Editing a minibinder against DarP

The target is the dual-action ribosomal maturation protein DarP from Methylococcales: MDSEDYSEFDEHPRRPSKSSQKRDSEALQSVGEALIALPRERLTEFDLPPDLLEAVTVAQTLSTHRGAYKRQRKYIGKLLRDIDATPISEKLASLNQQSAEAIHAQHLIERWRDRLLAGDDHDINALMAEHPDADRQKLRQLVRDGRKERQEAAAPRAARLLFRYLRELQQQTQE

The starting binder has 72 residues: MSEEEKREKTIERIKELAKEAKEYGDLSEAIEKAKQIAKESDDPVLYRMAKNGFGFLYLFILLAEEEEEEEQ

This is the structural model for those sequences.
């Protein structure tokens, strides 16, 4: 019987210190604020307990009444202390990470578009090094037309097509 | 118009900016426009979203992704 391994892991009840309780309380207030700031359709992705979901939804309707909002926010904090909020916190952190990755990916594409439109064939070569499957002739055409549009202050049709093509290349690499 | 209906209309304006940024770029400009729209609304929820930086950017990107899925 190997009960020694299991009892060693469970011998001591775990109680947070006063400093840990304060930090946990501040973290839970931040979780509550994040939930209130989400659109309602996103809240359904969190699988919140019904009383918490209702409390958050009510807080969203009270946004124009500051006193009632503050009381509702404190109530949400109390509800969060009564459950294991770790899954909620982890989902929020995951969504923030996904947002940062999407923003970074978008800015990379925009920087490539601007670099290609401002550069020369060396910049096309640099793009082809990262995306060997890219169509060089298509890139040269889009860049040439996009430069002309900018020089003439014309509508940026080629620049839009270049952006979309670059996004397609990035998505293929990401798959 | 109720406060929820006003919020929904403001969100639709922001979704249009997200769609445009996804189609032709200029995400930073679209985000700034969306933040200004949210701040100018009389909706404290949207105002808090606009002031929270990454929270607003997260919602902006997700709204654009949701619209792509619906169009398929």
């Amino acid at each position: 019987m190997d009960s020694e391994d299991y009892s060693e892991f469970d011998e001591h009840p775990r109680r947070p210190s006063k400093s840990s309780q304060k930090r946990d309380s501040e973290a839970l207030q931040s979780v509550g604020e994040a939930l209130i700031a989400l659109p309602r359709e996103r809240l359904t992705e969190f699988d919140l307990p019904p009383d918490l979901l209702e409390a958050v939804t009510v807080a969203q309707t009270l946004s124009t009444h500051r006193g009632a909002y503050k009381r509702q926010r404190k109530y949400i904090g109390k509800l969060l202390r009564d459950i294991d909020a770790t899954p909620i916190s982890e989902k929020l952190a995951s969504l923030n990470q996904q947002s940062a990755e999407a923003i970074h990916a978008q800015h990379l594409i925009e920087r490539w578009r601007d670099r290609l439109l401002a550069g020369d064939d060396h910049d096309i070569n640099a793009l082809m090094a990262e995306h060997p499957d890219a169509d060089r002739q298509k890139l040269r055409q889009l860049v040439r037309d996009g430069r002309k549009e900018r020089q003439e202050a014309a509508a940026p049709r080629a620049a839009r097509l270049l952006f979309r093509y670059l996004r397609e290349l990035q998505q293929q690499t990401q798959e | 118009m109720s406060e929820e209906e006003k919020r929904e209309k403001t969100i639709e304006r922001i979704k249009e900016l997200a769609k445009e940024a996804k189609e032709y770029g200029d995400l930073s400009e679209a985000i700034e426009k969306a933040k200004q729209i949210a701040k100018e609304s009389d909706d404290p929820v949207l105002y808090r979203m606009a002031k929270n930086g990454f929270g607003f950017l997260y919602l902006f990107i997700l709204l654009a992704e949701e619209e792509e899925e619906e169009e398929q």

The site is largely helical. The binder's first two helices face target I103, Q106, E110 and several arginines, while its third and fourth reach target A37, R42, Y69, L95 and S99. All structures and binding effects here are computed, not measured. Each step edits the parent sequence, the best binder so far.

1. What do K22L in helix 1 and L62M in helix 4 do? Computed binding holds about level, so the parent sequence stays. Leucine keeps the hydrogen bond to target R167, which uses the binder's backbone, while methionine only grazes target R42, where the old leucine rested.

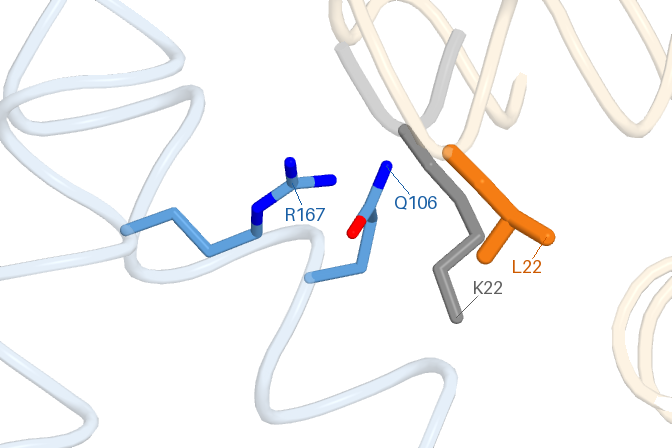
K22L beside target Q106 and R167, with the old side chain gray, the new one orange and target residues blue. Only one of the repeated predictions is pictured each time, with dashes for its possible hydrogen bonds; the text goes by what most predictions agree on, which may be fewer bonds.

2. How about E23D and Y24N in helix 1? Computed binding hardly moves, and neither is kept. Position 24 gives up a backbone hydrogen bond to target R113 but still touches R160. Both new residues hydrogen-bond to target R164, perhaps an even trade.

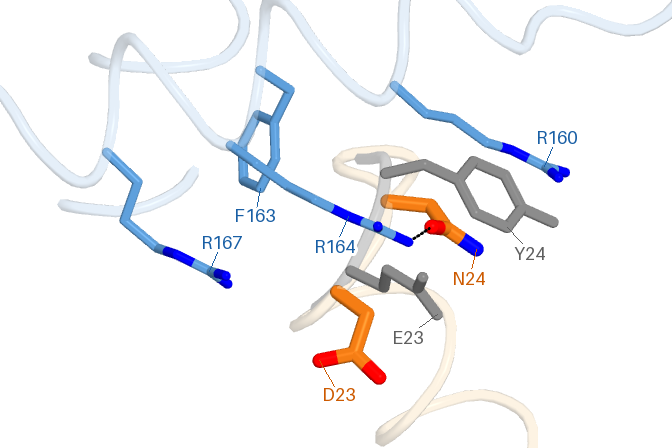
Y24N and E23D near target R160, F163, R164 and R167.

3. What follows from R7L in helix 1, G25Y in the next loop and P44Y in helix 3? Computed binding goes down sharply, and the edits are dropped. No reliable pose emerges to explain why. The glycine lay near target Q106, E110, R113 and F163, where tyrosine may not fit.

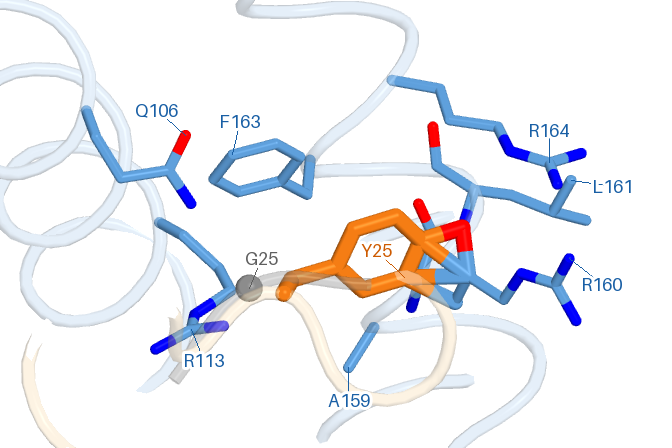
G25Y among target Q106, R113, R160 and F163.

4. What if Y58Q joins L62M in helix 4? Computed binding goes up, giving a new parent sequence. Tyrosine lay against target L95 and S99; the slimmer, polar glutamine hydrogen-bonds to S99 and meets L38 and P39. The pose shifts, with methionine along target P39, E41 and R42, and binder F54 reaching target L38, L95 and N96. Better seating of the helix may explain the gain.

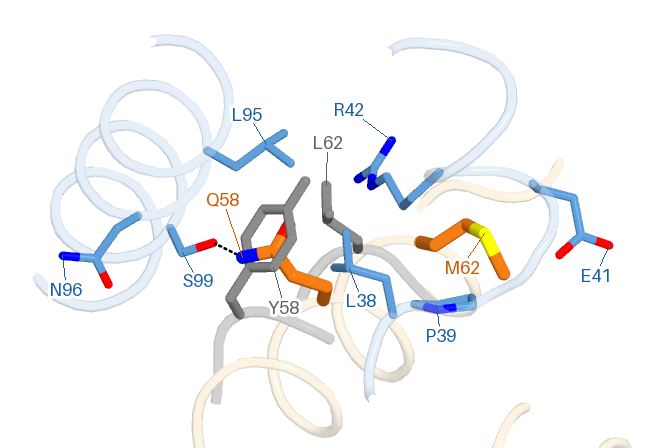
Y58Q and L62M with target L38, P39, E41, R42 and S99.

5. Does K22L matter when paired with L27I in helix 2? The pair sends computed binding up, and both carry forward. Leucine replaces a positive charge beside target R167 and now lies against that arginine. Isoleucine keeps the contacts with target I103, Q106 and E110. Neither edit can claim the gain alone.

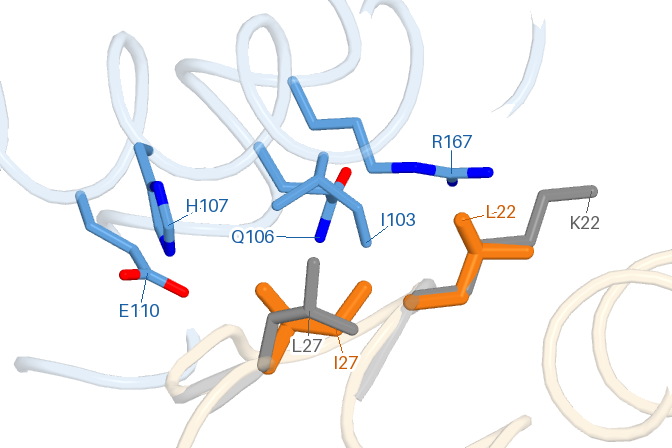
L27I and K22L beside target I103, Q106, E110 and R167.

6. Where do L22D, Y24H and helix 3's M49H lead? Computed binding goes far down, so the parent sequence stands. Aspartate adds a salt bridge to target R167, and the histidines touch target R160 and A37. Binder I61 loses target S99, but the contacts do little to explain so large a fall.

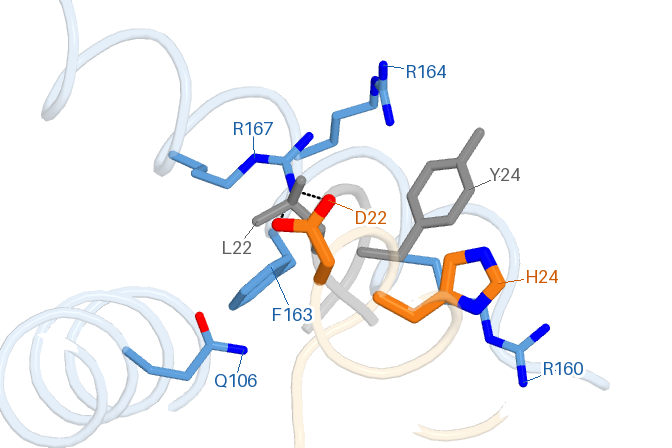
Y24H and L22D near target R160, F163, R164 and R167.

7. What comes of Y24L, M62H and the loop edit N52I? Computed binding goes down steeply, and all are discarded. Although leucine adds contacts, position 52 lets go of target A37, position 62 of target P39, and binder I27 of target I103. Packing lost across the site is a plausible cause.

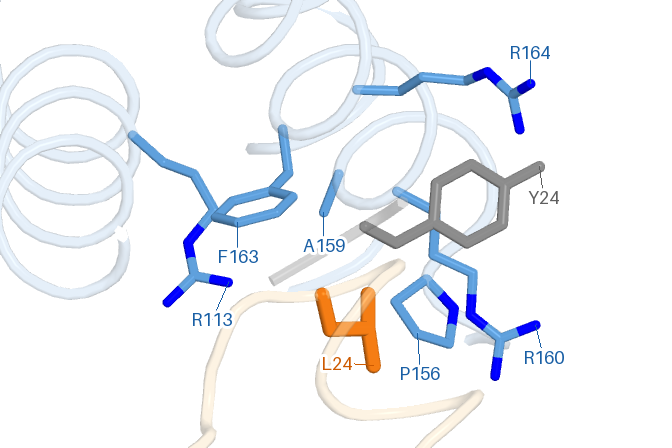
Y24L with target R113, P156 and R160.

8. How does helix 4 take F54P and M62D? Computed binding goes down a long way, and neither stays. Phenylalanine nestled among target A34, L38, L92, L95 and N96; proline reaches none of them and may distort the helix. Aspartate forms a salt bridge with target R42, apparently too little compensation.

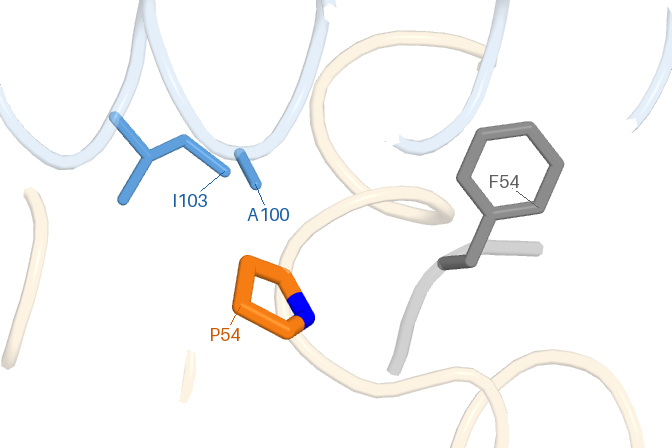
F54P near target A100 and I103, with the old binder laid onto the new pose.

9. And L22D with Y24W and I27T? These take computed binding sharply down and are set aside. Threonine hydrogen-bonds to target Q106 and E110 but leaves I103, and aspartate keeps only the backbone bond to target R167. Tryptophan adds contact with target R164. Losing nonpolar packing may outweigh these additions.

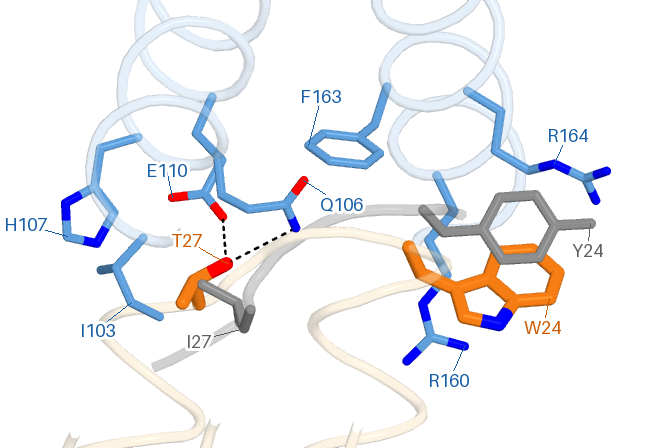
I27T and Y24W among target I103, Q106, E110, R160 and R164.

10. What happens with Q58E and M62A? Computed binding goes down, leaving the parent sequence in place. Glutamate lacks glutamine's hydrogen bonds to target R42 and S99, and the short alanine misses target E41. The pose shifts and binder F54 loses target L38 and L95, which probably contributes.

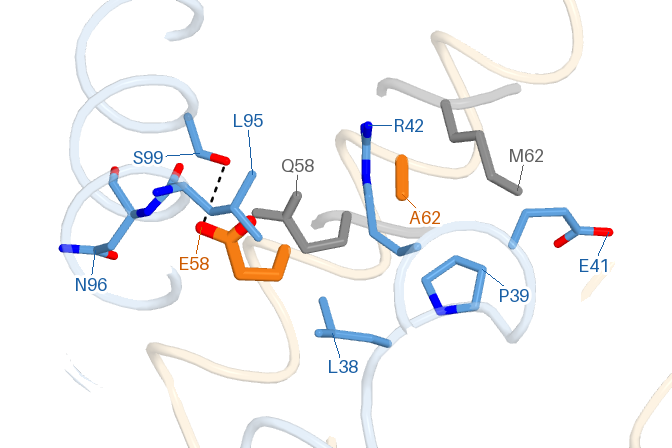
Q58E and M62A with target L38, P39, E41, R42, L95 and S99.

11. Do R48P in helix 3 and E65Q in helix 4 make a difference? Computed binding is about the same, and they are not adopted. Arginine's contacts with target I36, Y69 and the L62 backbone give way to proline against target T64, suggesting they are dispensable here. Position 65 had only brushed target R42.

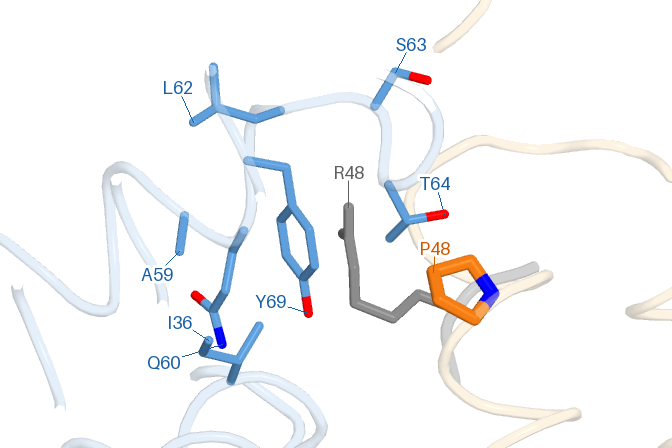
R48P beside target I36, L62, T64 and Y69.

12. What is the effect of F54Y with M62V? Down goes computed binding, and both are dropped. Tyrosine retains target L92 and N96 but loses A34, L38 and L95, perhaps because its hydroxyl suits this greasy patch poorly. Valine exchanges target P39 and E41 for R42.

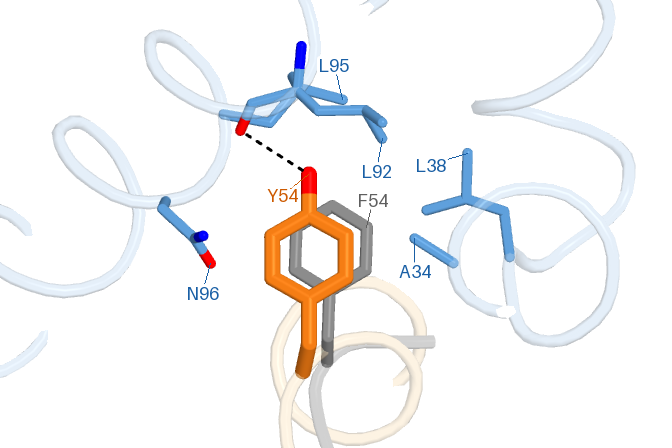
F54Y among target A34, L38, L92, L95 and N96.

13. How do D26S in the first loop and V45A in helix 3 fare? Computed binding goes down, so neither is retained. Serine removes a like charge near target E110, but the backbone bond to E110 and the salt bridge to target R113 vanish too, a likely net cost. Position 45 still just skims target Q60.

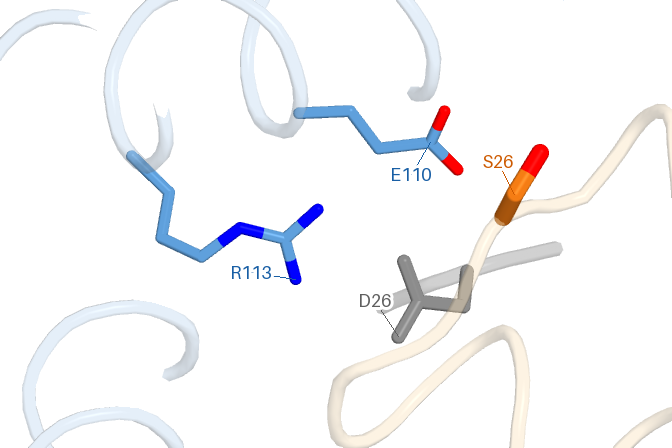
D26S beside target E110 and R113.

14. What about V45Q, with I61L and A64M in helix 4? Computed binding goes up, and all three enter the parent sequence. Longer than valine, glutamine hydrogen-bonds to the backbone of target I36 and L38 and rests on Q60. Leucine keeps target S99 and adds A102, while methionine lightly meets target Q106. The new bonds and packing may both help.

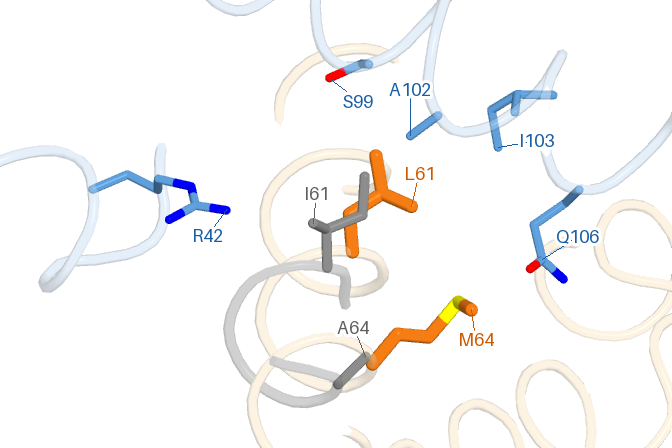
I61L and A64M near target S99, A102, I103 and Q106.

15. What do D26Q, I27E and F54H bring? Computed binding goes down heavily, and the parent sequence is unchanged. Glutamine forfeits the salt bridge to target R113. Glutamate leaves target I103 and puts negative charge beside E110. Histidine hydrogen-bonds to target N96 but abandons L38, L92 and L95. Each could hurt.

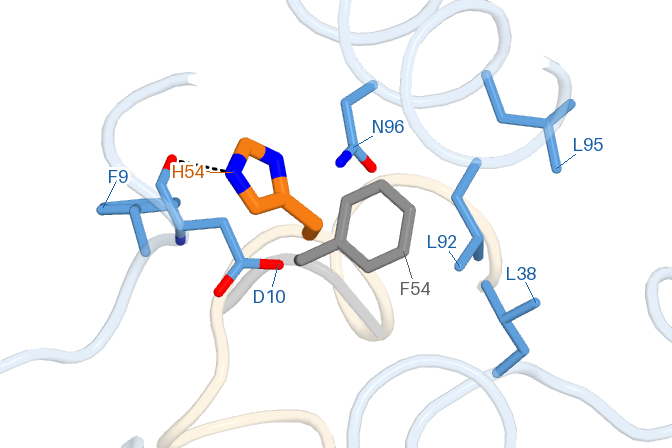
F54H with target L38, L92, L95 and N96.

16. How do L22F, I31L in helix 2 and L57F in helix 4 play out? They drive computed binding far down and are left behind. Position 22 keeps its contacts with target R167, but position 57 loses target S99, and binder positions 27 and 31 lose target I103. Shape seems to matter even among nonpolar residues.

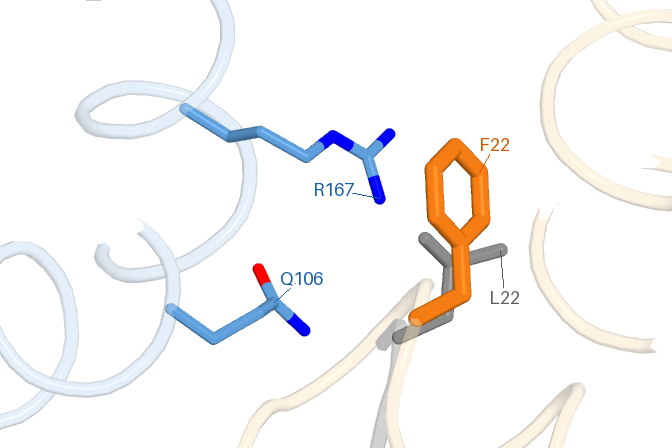
L22F beside target Q106 and R167.

The best design carries K22L, L27I, V45Q, Y58Q, I61L, L62M and A64M, and its computed binding is far above that of the start: MSEEEKREKTIERIKELAKEALEYGDISEAIEKAKQIAKESDDPQLYRMAKNGFGFLQLFLMLMEEEEEEEQ

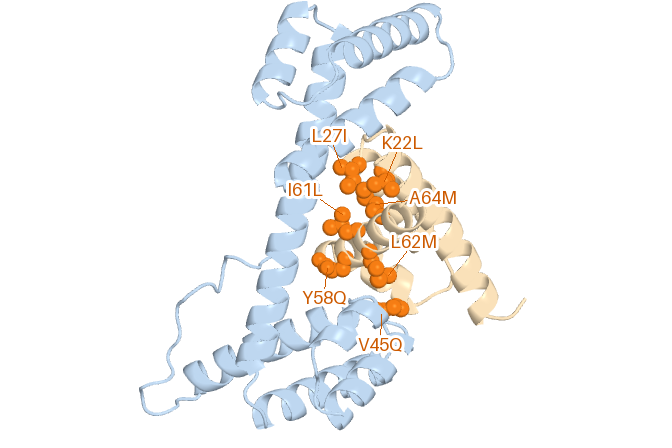
The final complex, with the target pale blue, the binder pale orange and side chains that differ from the start as orange spheres.

Because every step combines edits, single-position preferences are inferences. The predictions favor well-fitted nonpolar side chains: binder F54 among target L38, L92 and L95, binder I27 and L57 on target I103, binder L61 on target A102, binder L22 along target R167, and binder M62 across target P39 and E41. They also favor precisely placed polar groups: binder D26 paired with target R113, and neutral glutamines at 45 and 58 bonding to the target's backbone and S99.

Binder positions 24 and 48 touch the target in several places, yet tolerate asparagine and proline respectively in the combinations tried. The predictions disfavor designs with polar residues at 27, replacements for D26 or F54, an acid at 22, 58 or 62, or a new aromatic ring at 22, 25 or 57. An extra salt bridge does not ensure better computed binding when packing is lost elsewhere.